Biochemist: The target is the copper resistance protein CopC from Alphaproteobacteria: MNKALGLSALLLLGLSAPAFAHSYLKDSDPSRGATLKTAPAEVTIDFTEGVAPRFSGITVEDSAGQRVDRGDVHPEGKEGTRLGVGLGALKPGVYTVHWHAVSADDGHKTQGSFHFTVAPAP

The starting binder is a nanobody, numbered sequentially along its chain: EVQLVESGGGVVQPGGSLRLSCVASRIIDGDNLMAWYRQTPGNQRDWLATITSTGITHYADSVKGRFTVSRDNAKNTVYLQMNSLRPEDTALYYCRDPLRNYWGQGTLVTVSS

A model of the two together, with the target as the first chain:
């Protein structure tokens, strides 16, 4: 009768409380992998939890590896979960976004990347 | 950790063709982007072509119309078909995952008569 309890108790003890809060990418504009008809003026990232803006960052590069962001990473809104960075004028092409976040709760570091595409004008 | 391995380099006459391959050692999860670069001695690596996981391609002006990038996701492989090769195409050719910054070791292409 205790076989299911033994397995459940082990899983509960092992998984019942994550030790750390982590701030991962929840959503972005441009969306991950998006193809856009119009060059965006900004990249924004919504994180799953609050971030420390001074220790977090977003960079954007073109295919040749040249930076196209303005280096002006800034918080947006009042929740502490959104960062933005301005962009220069983008030519048609494929762009890579690299982000890193430091959790405002416990200082845990996370990072990731995605791409978006600016389509040629019709 | 993922390794990228290029192959298909060699010696070819001007006007000839080669197809390069780039094989990833395992499936790369998430957003997926592969690119080709080349490098001559004493110079920075030059970007040539990029392909997305859905097959969208973009080319540098210097190779547009002569080079074609393609992929076979089932084989974790990206190809660079190079046609109408010229002596100035002589270089070490690299594949790269720009999102994760993985680089291959390179494959040498020599275009000479």
């Amino acid at each position: 009768m205790n076989k299911a309890l033994g397995l459940s108790a082990l899983l509960l003890l092992g998984l019942s409380a994550p030790a750390f809060a982590h701030s991962y990418l929840k959503d972005s504009d441009p969306s991950r992998g998006a193809t856009l008809k119009t060059a965006p003026a900004e990249v924004t990232i919504d994180f799953t939890e609050g971030v420390a803006p001074r220790f977090s960052g977003i960079t954007v590069e073109d295919s040749a590896g040249q930076r196209v962001d303005r280096g002006d990473v800034h918080p947006e809104g009042k929740e502490g979960t959104r960062l933005g960075v301005g962009l220069g004028a983008l030519k048609p092409g494929v762009y890579t976004v690299h982000w890193h976040a430091v959790s405002a709760d416990d200082g845990h570091k996370t990072q990731g990347s995605f791409h978006f595409t600016v389509a040629p004008a019709p | 950790e993922v390794q990228l391995v290029e192959s298909g380099g060699g010696v070819v006459q001007p006007g000839g063709s080669l197809r390069l391959s780039c094989v990833a050692s395992r499936i790369i999860d998430g957003d997926n982007l592969m690119a080709w670069y080349r490098q001559t001695p004493g110079n920075q690596r030059d970007w040539l072509a990029t392909i997305t996981s859905t097959g969208i391609t973009h080319y540098a002006d210097s190779v547009k119309g002569r080079f074609t990038v393609s992929r076979d996701n089932a084989k974790n492989t990206v190809y660079l078909q190079m046609n109408s090769l010229r002596p100035e195409d002589t270089a070490l050719y690299y594949c790269r995952d720009p999102l994760r910054n993985y680089w291959g070791q390179g494959t040498l292409v020599t275009v000479s008569s």

Where does it sit?

Structural biologist: On a strand surface that includes the target's Val94, Thr96, Ser113 and His115, and on the loop carrying its Ser63 and Ala64. All three CDRs take part, along with framework Tyr37 and Trp47. The structures here are models, so every effect on binding is a prediction, not a measurement.

Biochemist: Take the starting design as the baseline. What does D29S/N32S/R100N do?

Structural biologist: In CDR1, Asp29 has no stable contact and Asn32 grazes the target's His115, while CDR3's Arg100 grazes its Ser113. Predicted affinity decreases, and the mutant has no reliable placement. Such light contacts don't explain the loss.

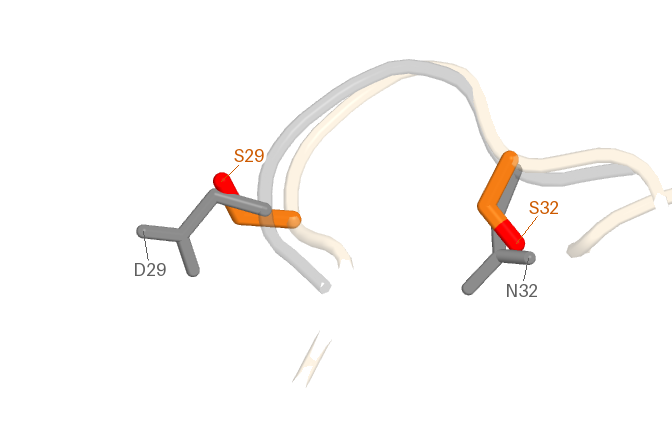
Binder mutations N32S and D29S, with old side chains gray and new ones orange; target residues, blue in close-ups, are too distant to appear here. In every panel, a dashed line is a polar contact in that particular model; the text counts only contacts that most of the models share.

Biochemist: And L33V/I56L/L99V?

Structural biologist: Leu33 rests on the target's Val94 and His115, and CDR2's Ile56 skims its Thr35 and Thr117. Leu99 lies against its Thr96, Ser113 and Phe114, with a backbone hydrogen bond to Ser113. Predicted affinity falls sharply, leaving no dependable complex. Valine is shorter than leucine, so packing may suffer at either site.

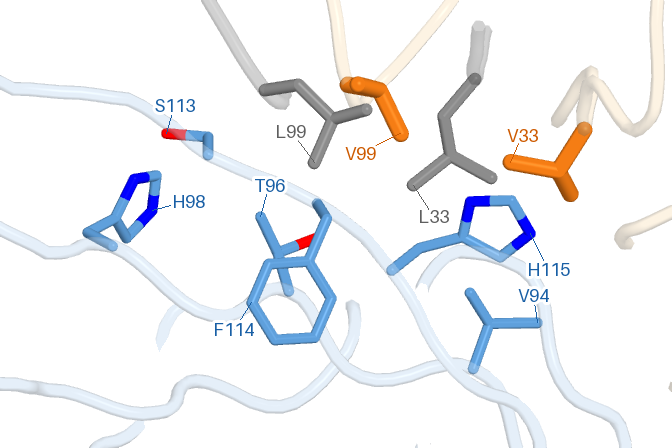
L99V and L33V beside target Val94, Thr96, Ser113, Phe114 and His115.

Biochemist: What about D29F/N32S/H58F?

Structural biologist: Besides the peripheral CDR1 pair, this replaces CDR2's His58, which hydrogen-bonds to the target's Pro92 backbone and touches its Gly93. The mutant is predicted to bind more weakly. Phe58 spreads across target Pro92, Gly93, Val94, Thr117 and Pro120 but cannot make that bond. The binder's Trp47 also leaves Ala64, and its Thr52 leaves His115, so the ring may gain contact at its neighbors' expense.

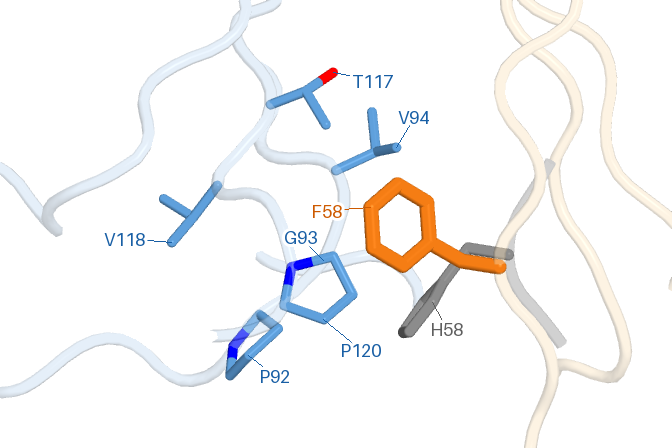
H58F among target Pro92, Gly93, Val94, Thr117 and Pro120.

Biochemist: How does D31E/N32I/L99S fare?

Structural biologist: Asp31 sits against the target's His115, hydrogen-bonding to both its backbone and its side chain. Asn32 brushes that histidine, and Leu99 covers the adjoining strand surface. Predicted affinity decreases steeply, with no trustworthy arrangement. Glutamate may overshoot the hydrogen-bonding position, and serine offers little of leucine's nonpolar surface.

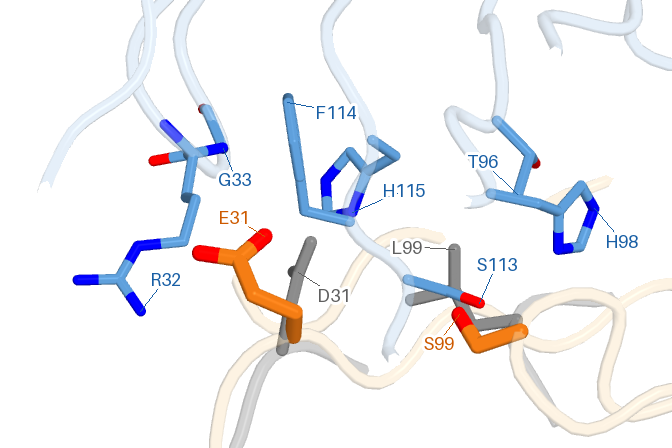
L99S and D31E near target Thr96, Ser113, Phe114 and His115.

Biochemist: And D31M/L33T/R100K?

Structural biologist: Asp31 and Leu33 both meet the target's His115, whereas Arg100 only skims its Ser113. This one is predicted to bind much more weakly, and its placement is uncertain. Methionine lacks aspartate's hydrogen-bonding oxygens, and threonine is smaller and more polar than leucine; either could matter.

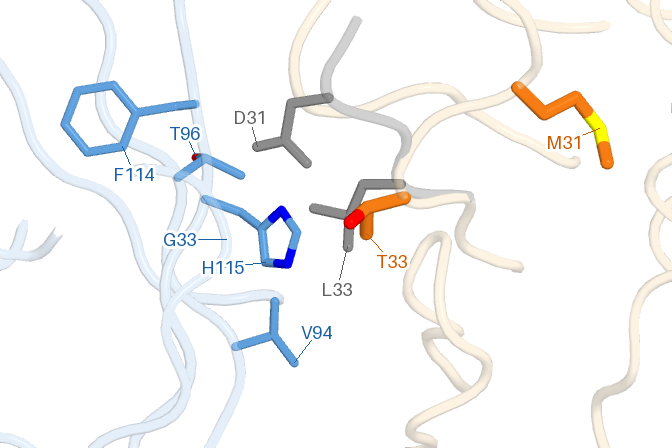
L33T and D31M laid onto the baseline pose, near target Val94 and His115.

Biochemist: What happens with N32S/L33I/H58Q?

Structural biologist: Asn32 grazes the target's His115, Leu33 touches its Val94 and His115, and His58 bonds to its Pro92 backbone. Predicted affinity rises substantially, making this the baseline. Gln58 hydrogen-bonds to target Ser63 and the Val94 backbone while staying against Gly93. Ile33 keeps the His115 contact, Ser32 remains marginal, and the binder's Ile56 settles onto Thr35. A flexible amide linking loop and strand is a plausible reason, though the mutations aren't separated.

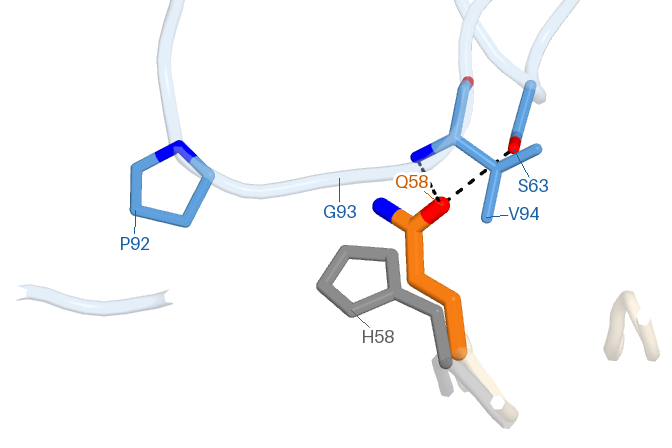
H58Q with target Ser63, Pro92, Gly93 and Val94.

Biochemist: From there, what does I33H/T52I/I56V do?

Structural biologist: Ile33 leans on the target's His115, Thr52 on its Val94 and His115, and Ile56 on its Thr35 and Thr117. Predicted affinity falls a long way, and no convincing complex emerges. Larger residues may crowd His115, while valine may fall short of the threonines.

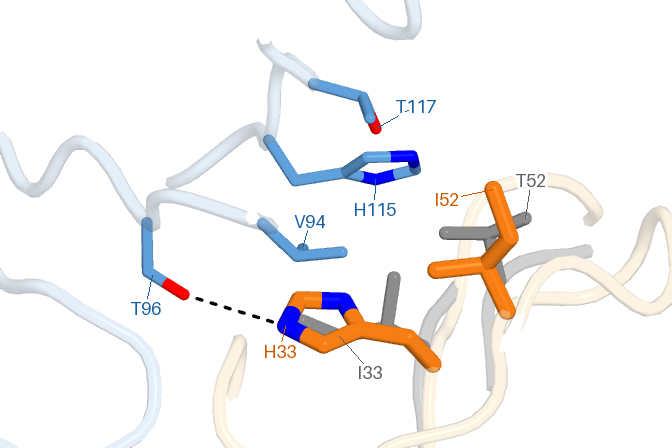
I33H and T52I near target Val94, His115 and Thr117.

Biochemist: And D31N/T50S/T52L?

Structural biologist: Asp31 bonds to the target's His115 and now touches its Phe114 too. Thr50 and Thr52 both meet its Val94. There is a large decrease in predicted affinity, with the binding geometry unresolved. Asparagine removes the charge, serine removes a methyl group and leucine adds bulk, so there are several suspects.

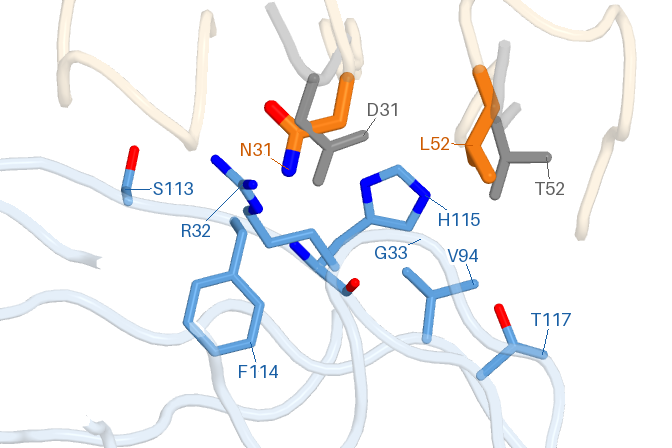
D31N and T52L beside target Val94, Phe114 and His115.

Biochemist: What about I56M/P98I/R100E?

Structural biologist: Ile56 contacts the target's Thr35 and Thr117. In CDR3, Pro98 brushes its Thr96 and His98, and Arg100 its Ser113. The mutant is predicted to bind far more weakly and has no clear position. Losing proline's rigidity or reversing a charge might disturb the loop that presents Leu99.

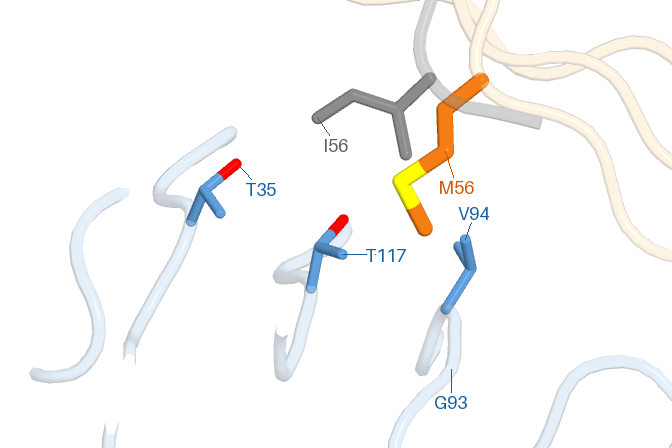
I56M near target Thr35, Val94 and Thr117.

Biochemist: How about I33K/T50I/L99I?

Structural biologist: Ile33 meets the target's His115, Thr50 its Val94, and Leu99 its Thr96, Ser113 and Phe114. Predicted affinity decreases greatly, without a credible docked structure. Lysine's charge could be costly to bury, and either new isoleucine could fit poorly against the strands.

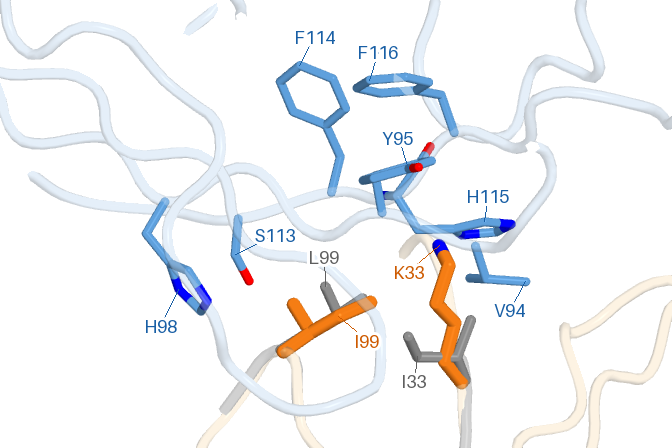
L99I and I33K laid onto the baseline pose, near target Val94, Ser113, Phe114 and His115.

Biochemist: And T50L/I56R/L99T?

Structural biologist: Thr50 rests on the target's Val94, Ile56 on its Thr35 and Thr117, and Leu99 on the patch around its Phe114. Predicted affinity falls heavily, and the models leave the placement in doubt. Leucine and arginine may be too big for their spots, and threonine a poor match for Leu99's shape.

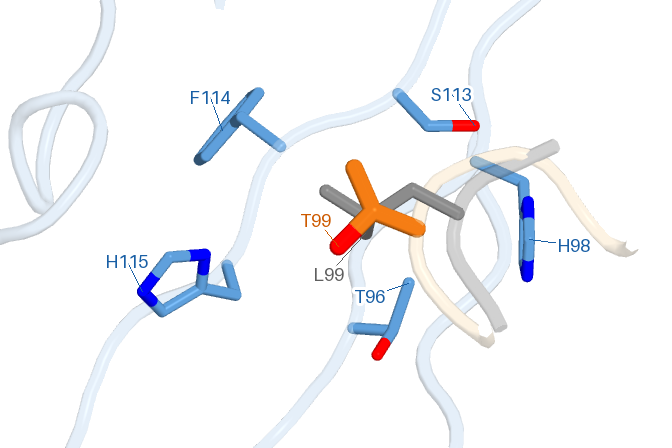
L99T facing target Thr96, Ser113 and Phe114.

Biochemist: What does S32N/I33L/Q58F give?

Structural biologist: Ser32 and Ile33 lie by the target's His115, and Gln58 bridges its Ser63 and Val94. This mutant is predicted to bind much more weakly. The restored Asn32 and Leu33 make their original contacts. Phe58 covers the patch around target Pro92 without glutamine's hydrogen bonds, and the binder's Thr52 loses Val94 and His115. Extra nonpolar contact seems a poor substitute.

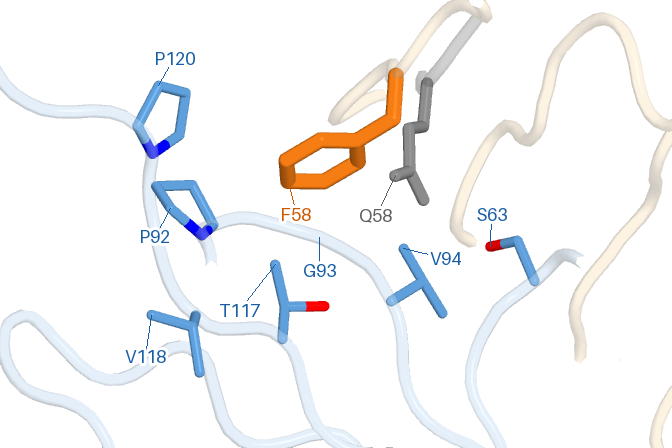
Q58F with target Ser63, Pro92, Gly93, Val94 and Pro120.

Biochemist: And I33L/Q58F/L99I?

Structural biologist: That alters Ile33 at the target's His115, Gln58 at its Ser63 and Val94, and Leu99 at its Phe114. Predicted affinity decreases sharply, with no reliable structure to inspect. Losing the amide while reshaping the CDR3 contact may weaken both sides of the interface.

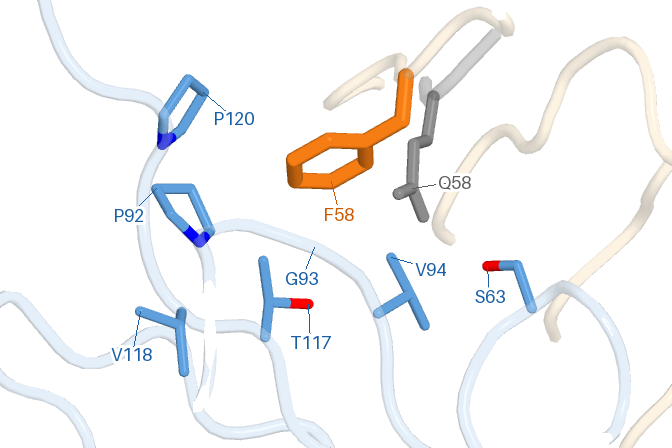
Q58F near target Ser63, Gly93, Val94 and Thr117.

Biochemist: What about D31T/S32T/L99I?

Structural biologist: Asp31 bonds to the target's His115, Ser32 grazes it, and Leu99 reaches from its Thr96 to Phe114. The fall in predicted affinity is large. Thr31 only brushes His115, and the binder's Thr32 and Thr52 lose it. Ile99 keeps target Ser113 and Phe114 but loses Thr96 and the backbone hydrogen bond. Those missing contacts probably share the blame.

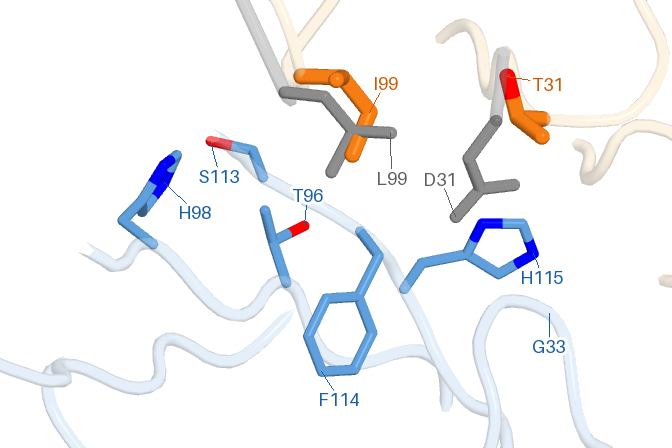
L99I and D31T beside target Thr96, Ser113, Phe114 and His115.

Biochemist: How does I56M/P98T/L99D fare?

Structural biologist: Ile56 lies on the target's Thr35 and Thr117, Pro98 skims its Thr96 and His98, and Leu99 sits against its strands. It is predicted to bind far more weakly, and in a different pose. Thr98 meets target Glu76, Gly77 and Arg82, Asp99 forms a salt bridge with its Lys78, and Met56 has no stable partner. A carboxylate probably suits leucine's old site badly, and a salt bridge elsewhere need not compensate.

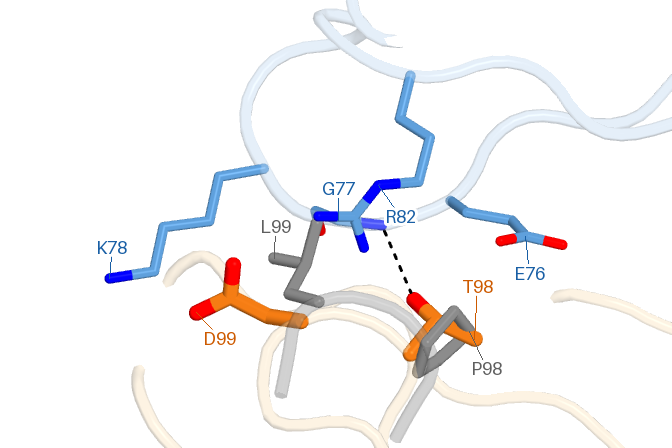
L99D and P98T with target Glu76, Gly77, Lys78 and Arg82, the baseline binder superimposed on the mutant.

Biochemist: And T52D/P98L/L99F?

Structural biologist: Thr52 touches the target's Val94 and His115, Pro98 lightly meets its Thr96 and His98, and Leu99 adjoins its Phe114. Predicted affinity falls steeply, and no orientation is convincing. Charge beside Val94, a looser CDR3 or an oversized ring could each contribute.

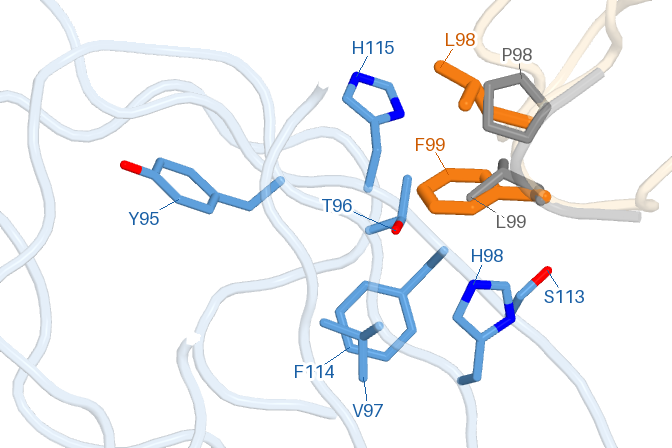
L99F and P98L laid onto the baseline pose, near target Thr96, His98, Ser113 and Phe114.

Biochemist: What happens with S32N/Q58F/L99I?

Structural biologist: Ser32 brushes the target's His115, Gln58 bonds to its Ser63 and Val94, and Leu99 to its Ser113. Predicted affinity decreases greatly. Ile99 keeps the backbone bond here but trades target Thr96 for His115. Phe58 again covers the Pro92 patch, while the binder's Thr52 loses Val94 and His115 and its Trp47 loses Ala64. Thr52 loses contact in each interpretable Phe58 model, suggesting the ring shifts CDR2.

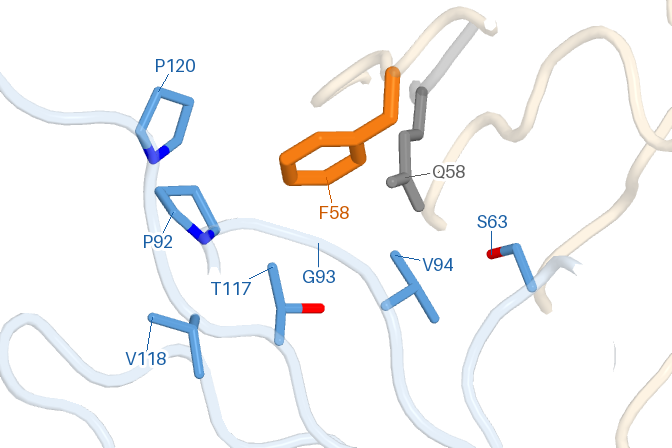
Q58F among target Ser63, Pro92, Val94, Thr117 and Pro120.

Biochemist: And I28V/D29S/S32Q?

Structural biologist: Ile28 and Asp29 have no lasting target contact, and Ser32 grazes the target's His115. The mutant is predicted to bind more tightly and becomes the baseline. Val28 and Ser29 stay clear of the target, and Gln32 remains marginal. Their contacts don't explain the gain, though CDR1 might present Asp31 and Ile33 better.

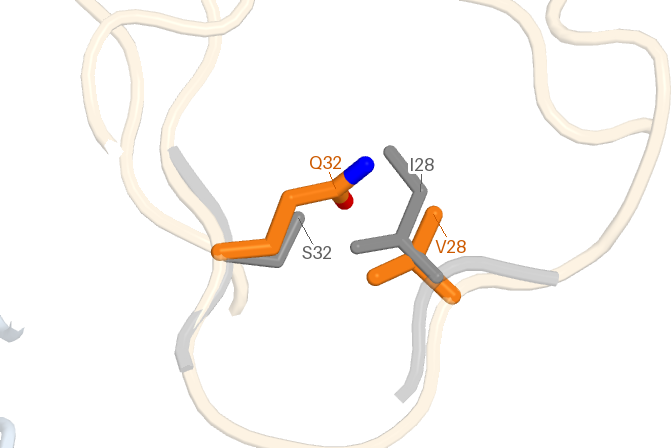
S32Q and I28V, with no target residue near enough to draw.

Biochemist: What does Q32N/I33L/P98A do?

Structural biologist: Gln32 skims the target's His115, Ile33 now touches its Val94 as well as His115, and Pro98 brushes its Thr96 and His98. Predicted affinity falls sharply. The replacements keep those contacts, and Leu99 even gains His115. However, the binder's Asp31 loses Phe114 and its bond to the His115 backbone, and Ile56 leaves Thr35. The cost seems indirect, perhaps through altered loop shape.

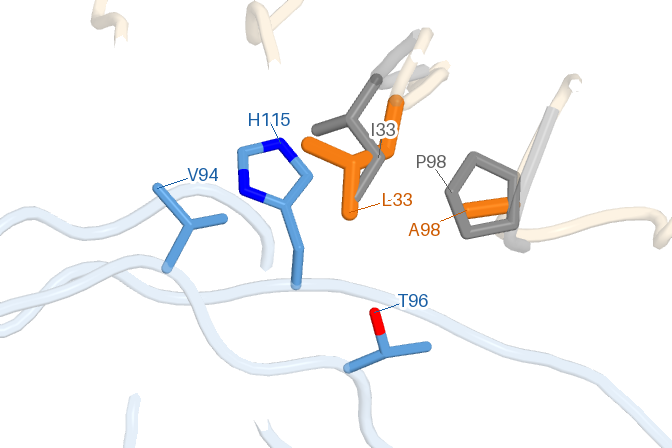
I33L and P98A near target Val94, Thr96 and His115.

Biochemist: Which design comes out best overall?

Structural biologist: The one carrying I28V/D29S/N32Q/L33I/H58Q relative to the start: EVQLVESGGGVVQPGGSLRLSCVASRIVSGDQIMAWYRQTPGNQRDWLATITSTGITQYADSVKGRFTVSRDNAKNTVYLQMNSLRPEDTALYYCRDPLRNYWGQGTLVTVSS

It is predicted to bind much more tightly than the starting nanobody, with a confidently modeled interface.

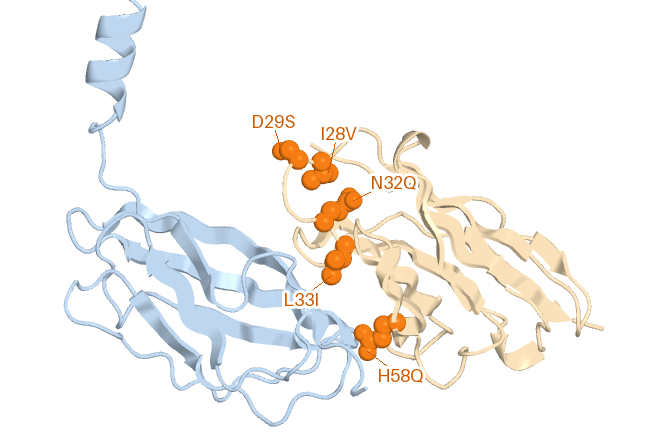
The final complex, with the target pale blue, the binder pale orange and side chains that differ from the start as orange spheres.

Biochemist: So what does this target want from a binder?

Structural biologist: The predictions favor compact packing on its strands, flanked by well-placed hydrogen bonds. The binder's Asp31 supplies a short carboxylate for target His115, and Gln58 an amide linking target Ser63 and the Val94 backbone. Leu99 covers target Thr96, Ser113 and Phe114. Ile33 and the small Thr50 and Thr52 gather around target Val94, with Thr50 also bonding to Ser63. Ile56 meets target Thr35 and Thr117, while framework Tyr37 and Trp47 hold the Ser63 loop.

The predictions argue against phenylalanine at binder position 58, added bulk or charge at 33, 50, 52 and 56, and replacing Asp31, Pro98 or Leu99, even with close relatives. Binder positions 28, 29 and 32 offer more freedom. Since the mutations all come in groups, these preferences are inferences from combinations.